Minibinder design against a Nocardia deazaflavin-dependent nitroreductase

This site on the deazaflavin-dependent nitroreductase from Nocardia mixes exposed leucines and aromatic rings with arginines and a glutamine, mostly on helices. A binder has to cover the greasy surface without burying the polar groups unpaired.

Target sequence: MMLPIPVGAPRHTGRPDRARMADMAANPLPVLARYLARQRWVMRTAPLVVRLERLVRRLTRGRYGVLDLAGLPSLELTVAGRKTGRPRTTALLYVPYGADHLVVGSNWGSAKHPVWSANLRAADRAVVHRRGERYPVRVVELTGPERKEAWAAAVRFWPGYLMECELSGGREFRMFVLQRVRE

Starting binder, a 66-residue design with two helices: MTLEEVIDHVDFISEIYDEYQYLVDTGDLGDPEDLKEIKRLEIALALNIIQLAKDVKQLTIDWRNQ

A model of the two together, with the target as the first chain:
Amino acid sequence: MMLPIPVGAPRHTGRPDRARMADMAANPLPVLARYLARQRWVMRTAPLVVRLERLVRRLTRGRYGVLDLAGLPSLELTVAGRKTGRPRTTALLYVPYGADHLVVGSNWGSAKHPVWSANLRAADRAVVHRRGERYPVRVVELTGPERKEAWAAAVRFWPGYLMECELSGGREFRMFVLQRVRE
Amino acid sequence: MTLEEVIDHVDFISEIYDEYQYLVDTGDLGDPEDLKEIKRLEIALALNIIQLAKDVKQLTIDWRNQ
């Protein structure tokens, strides 16, 4: 039998004040995202969320993941494995970027780049599955000034990328624009 | 759905996670009672994260419709 021990004060540091939370004209999502990024369990529960994401995707035949059901844009990315040539599929949050999808290789704050980012570097093309539709995309990795501008946009969209960057040890995340190929 | 309601739910999940983390850190995975409680807390976390995801979606919908 394990006895509970007292825990420290609840982790409410950084909680927005009531006036900020009551401002209905302001988009609440960036405020919520910033608060979520300060909660360490968000990153540490990733395996539980991934298991659930896969279930939801199976039940919806690839139309939605957990984040999509929460109203945050996500997609499924399929790209040839760099070493094997076999298709590899993963689910990602994306940043709306004009008509394109910006994806950020934050890897849940891991110190290592996600495998899909290495695969995308080796590929000119990939397949996106989003909102029940599959389409080919051209892959453009952003470097230099274009990356800096895209990073600012990504952080403005989802401030949690800053927390992931800190947790990763300051890793410079690989960033790609996925451009739908018109047929 | 209000931002304060969603933030309250985030805080509730944080409390569940603190309990879970304490048990994982101090428990004995060979003890059936500890393992059972760890699994109960994992299920509670997953279900609350699902509900949070739904609440975030509703929050966004409600904000767009004002």
């Amino acid at each position: 039998m394990m006895l509970p021990i007292p825990v420290g004060a609840p982790r409410h540091t950084g909680r927005p004040d009531r006036a900020r939370m009551a401002d209905m004209a302001a988009n609440p999502l960036p405020v919520l995202a910033r608060y979520l990024a300060r909660q360490r369990w968000v990153m540490r529960t990733a395996p539980l969320v991934v298991r659930l994401e896969r279930l939801v995707r199976r039940l919806t035949r690839g139309r939605y993941g957990v984040l999509d059901l929460a109203g945050l844009p996500s997609l499924e990315l399929t790209v040839a494995g760099r070493k094997t040539g076999r298709p590899r599929t993963t689910a990602l949050l994306y940043v709306p970027y004009g008509a394109d999808h910006l994806v950020v290789g934050s890897n849940w704050g891991s110190a290592k780049h996600p495998v899909w980012s290495a695969n995308l570097r080796a590929a000119d093309r990939a397949v996106v599955h989003r909102r029940g539709e599959r389409y080919p995309v051209r892959v453009v990795e952003l470097t230099g000034p274009e990356r800096k501008e895209a990073w600012a946009a990504a952080v403005r969209f989802w401030p949690g990328y800053l927390m992931e960057c800190e947790l990763s040890g300051g890793r410079e995340f690989r960033m790609f624009v996925l451009q739908r190929v018109r047929e | 759905m209000t931002l304060e309601e969603v933030i309250d739910h985030v805080d509730f999940i944080s409390e569940i996670y603190d309990e879970y983390q304490y048990l994982v850190d101090t428990g004995d995975l060979g003890d059936p009672e500890d393992l059972k409680e760890i699994k109960r807390l994992e299920i509670a976390l997953a279900l609350n994260i699902i509900q949070l995801a739904k609440d975030v979606k509703q929050l966004t919908i409600d904000w767009r419709n004002q």

All structures and binding changes here are computed from modelled interfaces rather than measured. Each mutant is made from, and compared with, the baseline, meaning the best design so far. Mutated residues are always the binder's, and the residues they touch are the target's.

The first mutant combines Ile7→Val and Asp34→Thr. Ile7, in helix 1, rests against target Arg15, Met21 and Tyr35, while Asp34, in helix 2, has no lasting contact. Predicted binding is about the same. Valine keeps those partners and adds Pro16, so a shorter branched side chain seems sufficient. Binder Asp18 also gains a salt bridge to target Arg40.

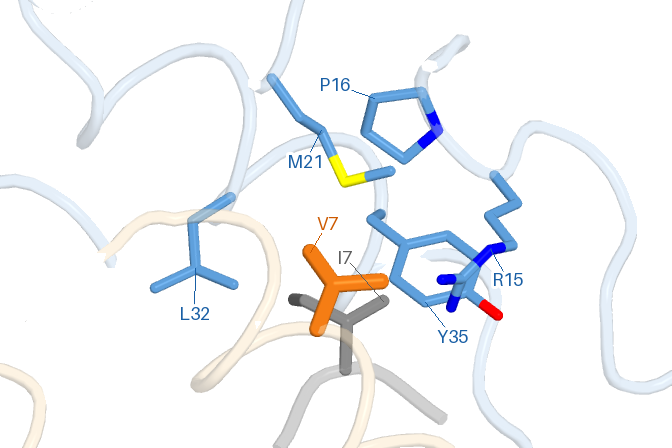
Ile7→Val beside target Arg15, Met21 and Tyr35, with the old side chain gray, the new one orange and target residues blue. In every panel, a dashed line is a polar contact in that particular model; the text follows the consensus of the predictions, so the two can differ.

Ile13→Met and Lys57→Tyr alter a helix 1 residue lying against target Trp41 and a helix 2 residue grazing Gly71. The mutant matches the baseline in silico and is not kept. Methionine stays on Trp41 and tyrosine reaches Leu72, but binder Ile49 leaves target Trp41, perhaps offsetting any gain.

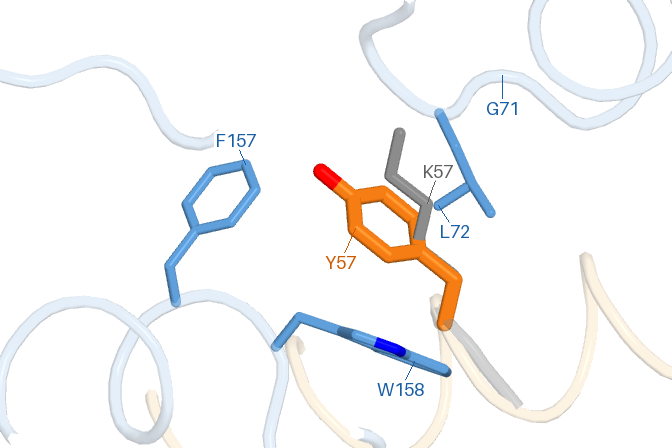
Lys57→Tyr near target Gly71, Leu72 and Trp158, with the old binder overlaid on the new pose.

Asp31→Ile, in the loop, and Asp34→Tyr replace acids that make no regular contact with the target. Predicted binding is far weaker, and the binder cannot be placed reliably. The contacts offer no explanation, though the aspartates may help stabilize the turn into helix 2.

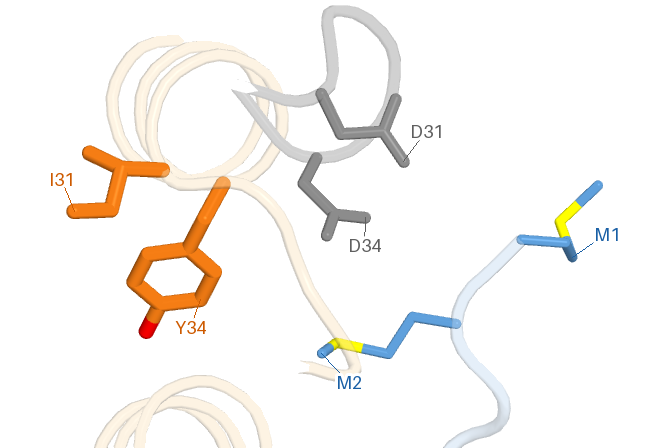
Asp31→Ile and Asp34→Tyr near target Met1 and Met2, with the mutant overlaid on the earlier pose.

Thr26→Phe, Leu52→Trp, Val56→Met and Trp63→Val come together. Thr26 is off the interface, Leu52 grazes target Leu36 and Trp41, and Val56 grazes Leu29 and Leu32. Trp63, late in helix 2, covers target Ala26, Asn27 and Pro28 and hydrogen-bonds to the backbone from Met24 to Ala26. The mutant underperforms greatly in silico, with no dependable pose. Losing the indole is a plausible cause, but so is crowding by the larger replacements.

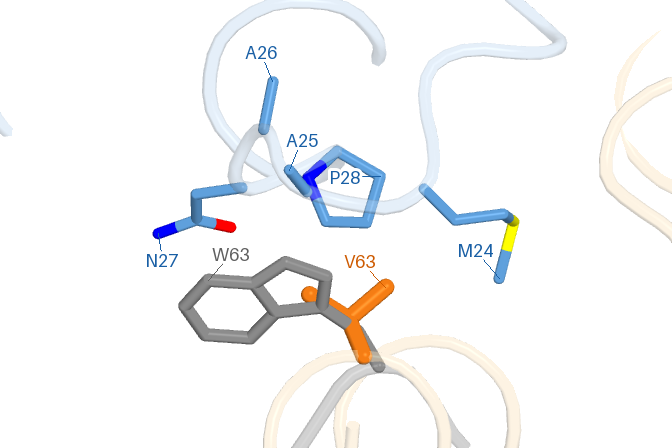
Trp63→Val beside target Met24 through Pro28, with the mutant overlaid on the earlier pose.

Ile7→Met changes the residue on target Arg15, Met21 and Tyr35, and Tyr22→His changes a helix 1 ring on target Ile5. Affinity is expected to change little, and the baseline stays. Methionine touches Arg18 and Tyr35, and histidine has no stable partner. Binder Leu3 and Glu4 leave target Met21, and Glu4 loses its salt bridge to Arg18, suggesting that these contacts are dispensable.

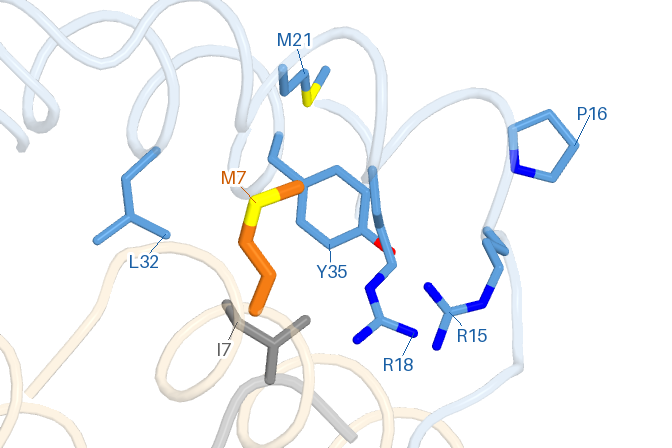
Ile7→Met among target Arg15, Arg18, Met21 and Tyr35.

Leu45→Ile and Ala46→Thr are neighbours in helix 2, where the leucine meets target Leu48 and the alanine only brushes Leu52. Predicted binding is stronger, and both mutations enter the baseline. Isoleucine now meets target Thr45, and threonine lies against target Val49 and Leu52. The branched pair probably fits this surface more closely, though their contributions cannot be separated.

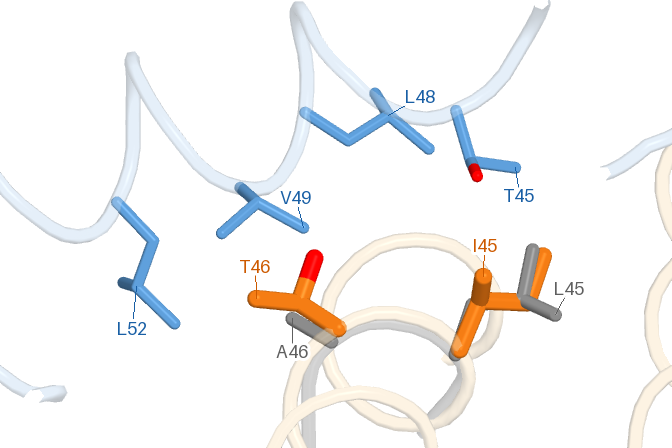
Leu45→Ile and Ala46→Thr with target Thr45, Leu48, Val49 and Leu52, the old binder overlaid on the new pose.

Thr46→Leu enlarges the residue on target Val49 and Leu52, and Val56→Ile enlarges one now on Trp158 and Met163. The pair is expected to reduce affinity. Both keep their partners, with leucine adding target Val66 and isoleucine Leu32. The extra bulk may strain the fit, since more contact does not help here.

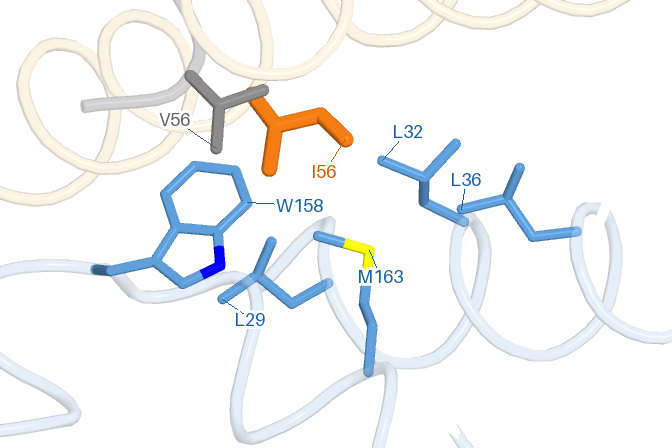
Val56→Ile among target Leu32, Trp158 and Met163.

Another mutant carries Ile7→Val, Asp11→Ala, Glu42→Arg and Lys54→Gly. Ile7 touches target Arg15, Pro16, Met21 and Tyr35, and Asp11 forms a salt bridge with Arg15 and a hydrogen bond with Tyr35. In helix 2, Glu42 touches Leu48 and Lys54 touches Ala70. This mutant underperforms in silico. Valine keeps its partners, but alanine scarcely reaches the target and positions 42 and 54 disengage. The pose shifts, bringing binder His9 and Phe12 onto target Trp108. Valine was tolerated earlier, so the lost Asp11 carboxylate is a likelier, though unproven, cause.

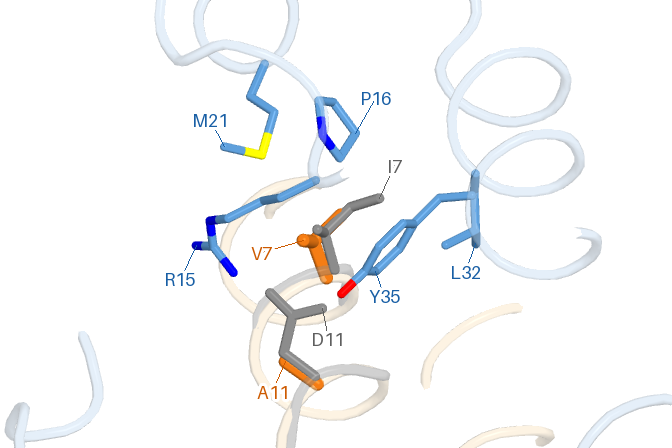
Ile7→Val and Asp11→Ala near target Arg15 and Tyr35, with the old binder overlaid on the new pose.

Ile7→Met, at that same patch, is next paired with Leu23→Lys, a helix 1 position without a target partner. Predicted binding is weaker. Methionine retains only Tyr35, and binder Leu3 and Glu4 again lose their contacts around target Arg18 and Met21. Similar losses were tolerated before, so the lysine or the changed baseline may matter.

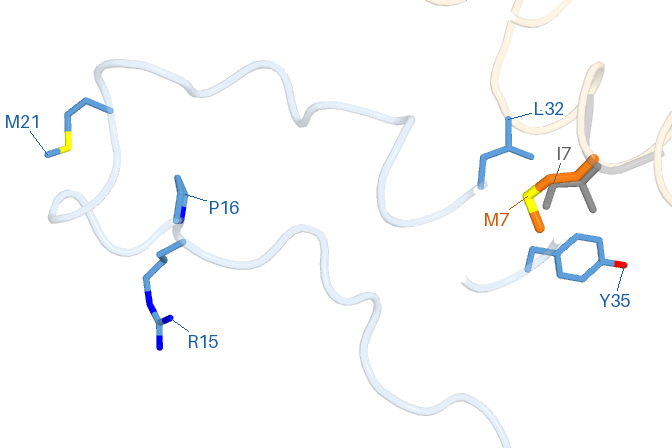
Ile7→Met beside target Arg15, Pro16, Met21 and Tyr35.

Glu4→Leu replaces a helix 1 acid that pairs with target Arg18 and touches Met21, while Lys54→Phe replaces the lysine on Ala70. Together they are expected to reduce affinity sharply. The pose shifts, leucine only skims Arg15 and Met21, and phenylalanine settles against Ser74, Leu93 and Trp108. Since the salt bridge was lost harmlessly once before, the new ring may be drawing the binder out of position.

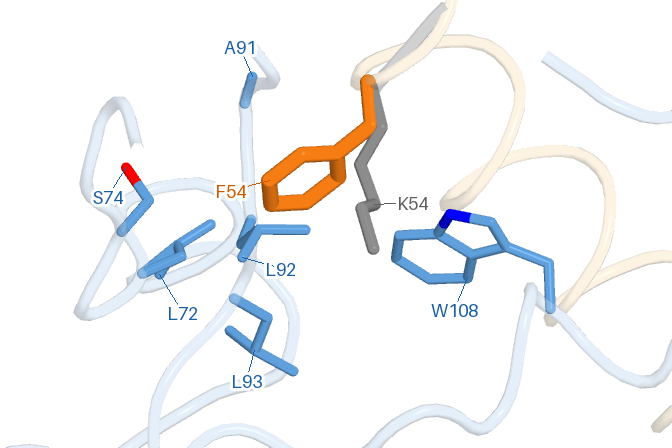
Lys54→Phe near target Ser74, Leu93 and Trp108, with the old binder overlaid on the new pose.

Ala53→Ser and Lys57→Tyr change helix 2 residues that both lean on target Trp158. The mutant underperforms in silico. Serine hardly meets the ring, tyrosine finds no partner, and binder Leu3 and Glu4 lose target Leu32 and Arg18, respectively. A polar hydroxyl may suit the indole less well than alanine's methyl.

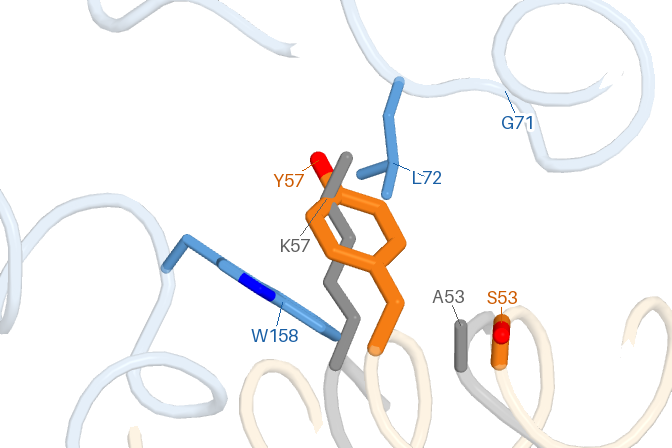
Ala53→Ser and Lys57→Tyr near target Gly71, Leu72 and Trp158.

Glu5→Gln, off the interface in helix 1, accompanies Lys57→Ile, which again replaces the lysine on target Trp158. This pair outperforms the baseline in silico and is carried forward. Neither new residue holds a target contact. The pose shifts, with binder Tyr17 and Ile49 leaving target Thr45 and binder Trp63 losing its bond to Met24, so the contacts do not explain the gain.

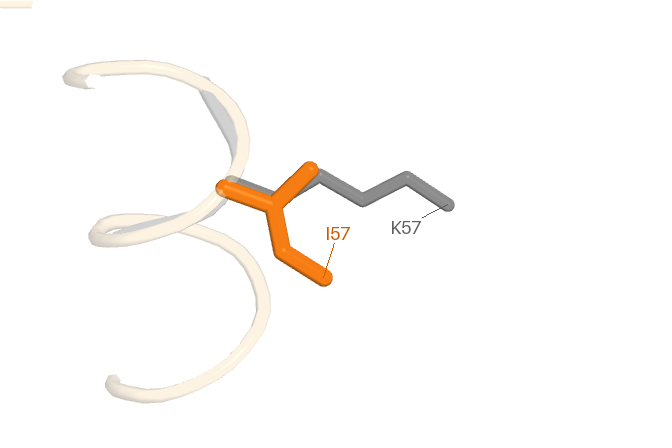
Lys57→Ile, with the old binder overlaid on the new pose and no target residue near enough to draw.

Ile7→Met now joins Arg40→Lys. Ile7 still touches target Arg15, Pro16, Met21 and Tyr35, while binder Arg40, in helix 2, has no partner. Predicted binding is essentially unchanged, and neither mutation is kept. Methionine holds only Tyr35, and in the shifted pose binder Asp8 loses its salt bridge to target Arg15, again suggesting a tolerant patch.

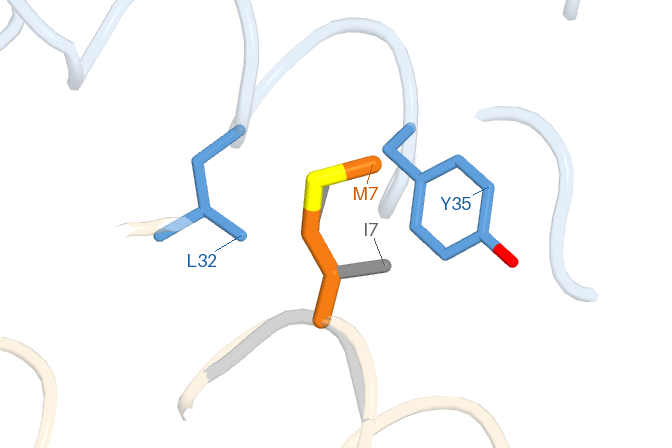
Ile7→Met near target Leu32 and Tyr35, with the old binder overlaid on the new pose.

Ile13→Met, Tyr17→Leu, Ile49→Val and Thr60→Met are made together. Ile13, Tyr17 and Ile49 surround target Trp41, Tyr17 also hydrogen-bonds to Arg44, and Thr60 brushes Leu29. Predicted binding is much weaker. The binder adopts a different pose, with Met13 on target Leu55 and Leu17 on target Arg58 and Leu59. Reshaping the whole cradle around Trp41 probably removes an anchor.

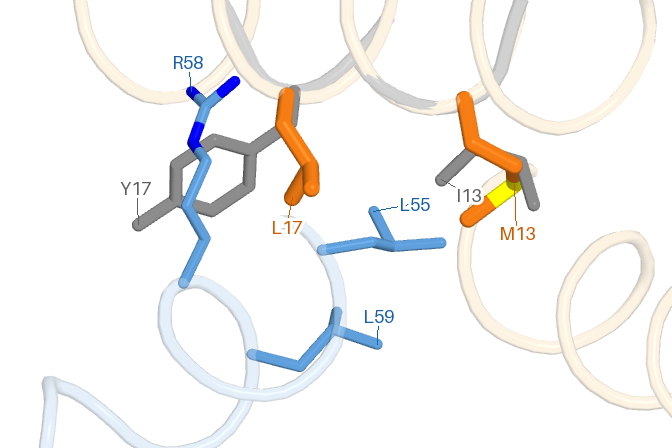
Ile13→Met and Tyr17→Leu near target Leu55, Arg58 and Leu59, with the old binder overlaid on the new pose.

Gln5→Lys, Gln21→Glu, Ile45→Leu and Ile61→Lys affect residues currently clear of the target, except that Gln21 grazes Arg44. The mutant underperforms by a wide margin in silico. Yet glutamate forms salt bridges with target Arg40 and Arg44, and the other new residues stay clear. Binder Leu3 loses target Leu32, but the contacts do not readily explain so large a drop.

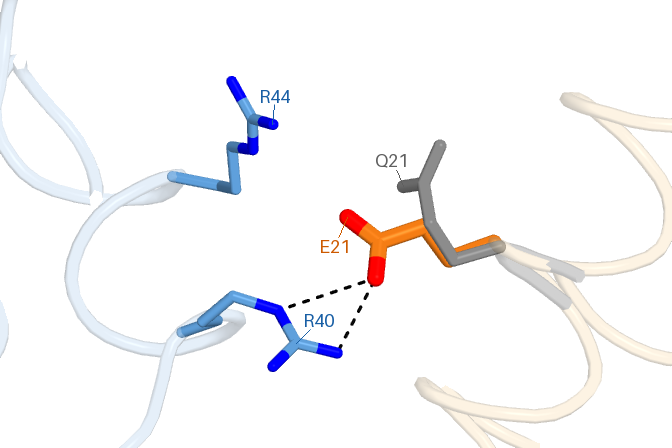
Gln21→Glu beside target Arg40 and Arg44.

Ile7→Met is combined with Glu15→Ser and Val24→Ile in helix 1 and Lys39→Ile in helix 2. Of the old residues, only Ile7 engages the target, at Arg15, Pro16, Met21 and Tyr35. The set is expected to enhance affinity and joins the baseline. The pose shifts, methionine keeps only Tyr35, and the others remain unpartnered. Methionine brought no gain in earlier combinations, so its companions may contribute indirectly, through the helices themselves.

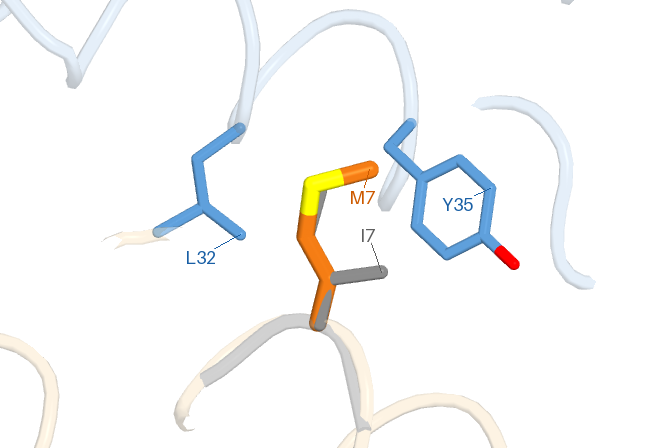
Ile7→Met beside target Leu32 and Tyr35, with the old binder overlaid on the new pose.

Tyr17→Gly, Ala44→Val, Leu52→Val and Trp63→Phe span both helices. Tyr17 lies on target Trp41 and Arg44, Ala44 has no partner, Leu52 skims Leu36 and Trp41, and Trp63 covers Ala26 through Pro28. Predicted binding is far weaker, and no trustworthy pose emerges. Removing one aromatic contact and shrinking another is a likely cause, and glycine may also loosen helix 1.

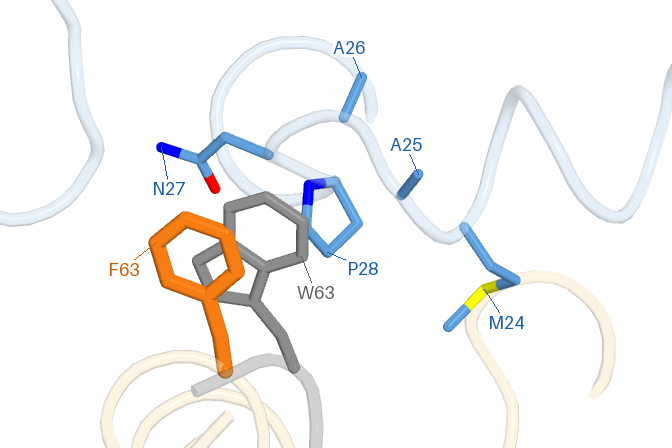
Trp63→Phe beside target Met24 through Pro28, with the mutant overlaid on the earlier pose.

The best design overall carries Glu5→Gln, Ile7→Met, Glu15→Ser, Val24→Ile, Lys39→Ile, Leu45→Ile, Ala46→Thr and Lys57→Ile. It far outperforms the start in silico, and its interface is predicted with confidence.

Final sequence: MTLEQVMDHVDFISSIYDEYQYLIDTGDLGDPEDLKEIIRLEIAITLNIIQLAKDVIQLTIDWRNQ

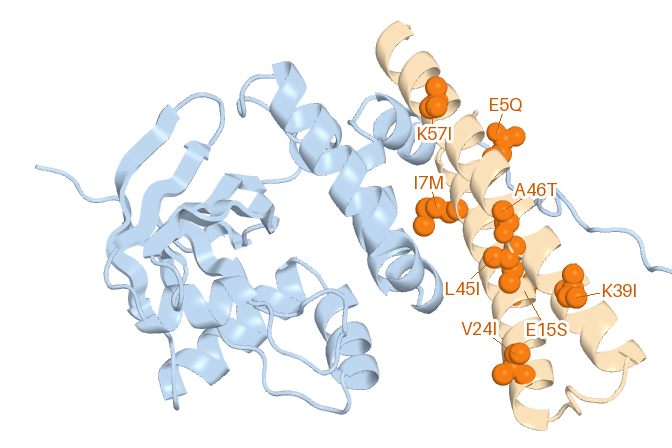
The final complex, with the target pale blue, the binder pale orange and side chains that differ from the start as orange spheres.

The predictions favor a binder that lays nonpolar side chains along the target's helical surface. Binder Leu3, Val6, Val56 and Leu59 cover the patch formed by target Pro28, Val31 and Leu32. Binder Val10 and a medium-sized hydrophobic residue at position 7 meet target Tyr35. Short polar side chains supply the hydrogen bonds, from binder Asp11 to target Tyr35 and from binder Ser14 to target Gln39 and Trp41. Large aromatics appear to anchor the fit, with binder Tyr17 joining Ile13 and Ile49 around target Trp41, and binder Trp63 covering target Ala26 through Pro28.

The predictions disfavor mutants that shrink those aromatics, remove Asp11, make both Asp31 and Asp34 hydrophobic, or add bulk at binder Thr46, Lys54 and Val56, although each change was tested alongside others. Extra contacts or salt bridges alone do not ensure stronger predicted binding, and positions off the interface also deserve attention.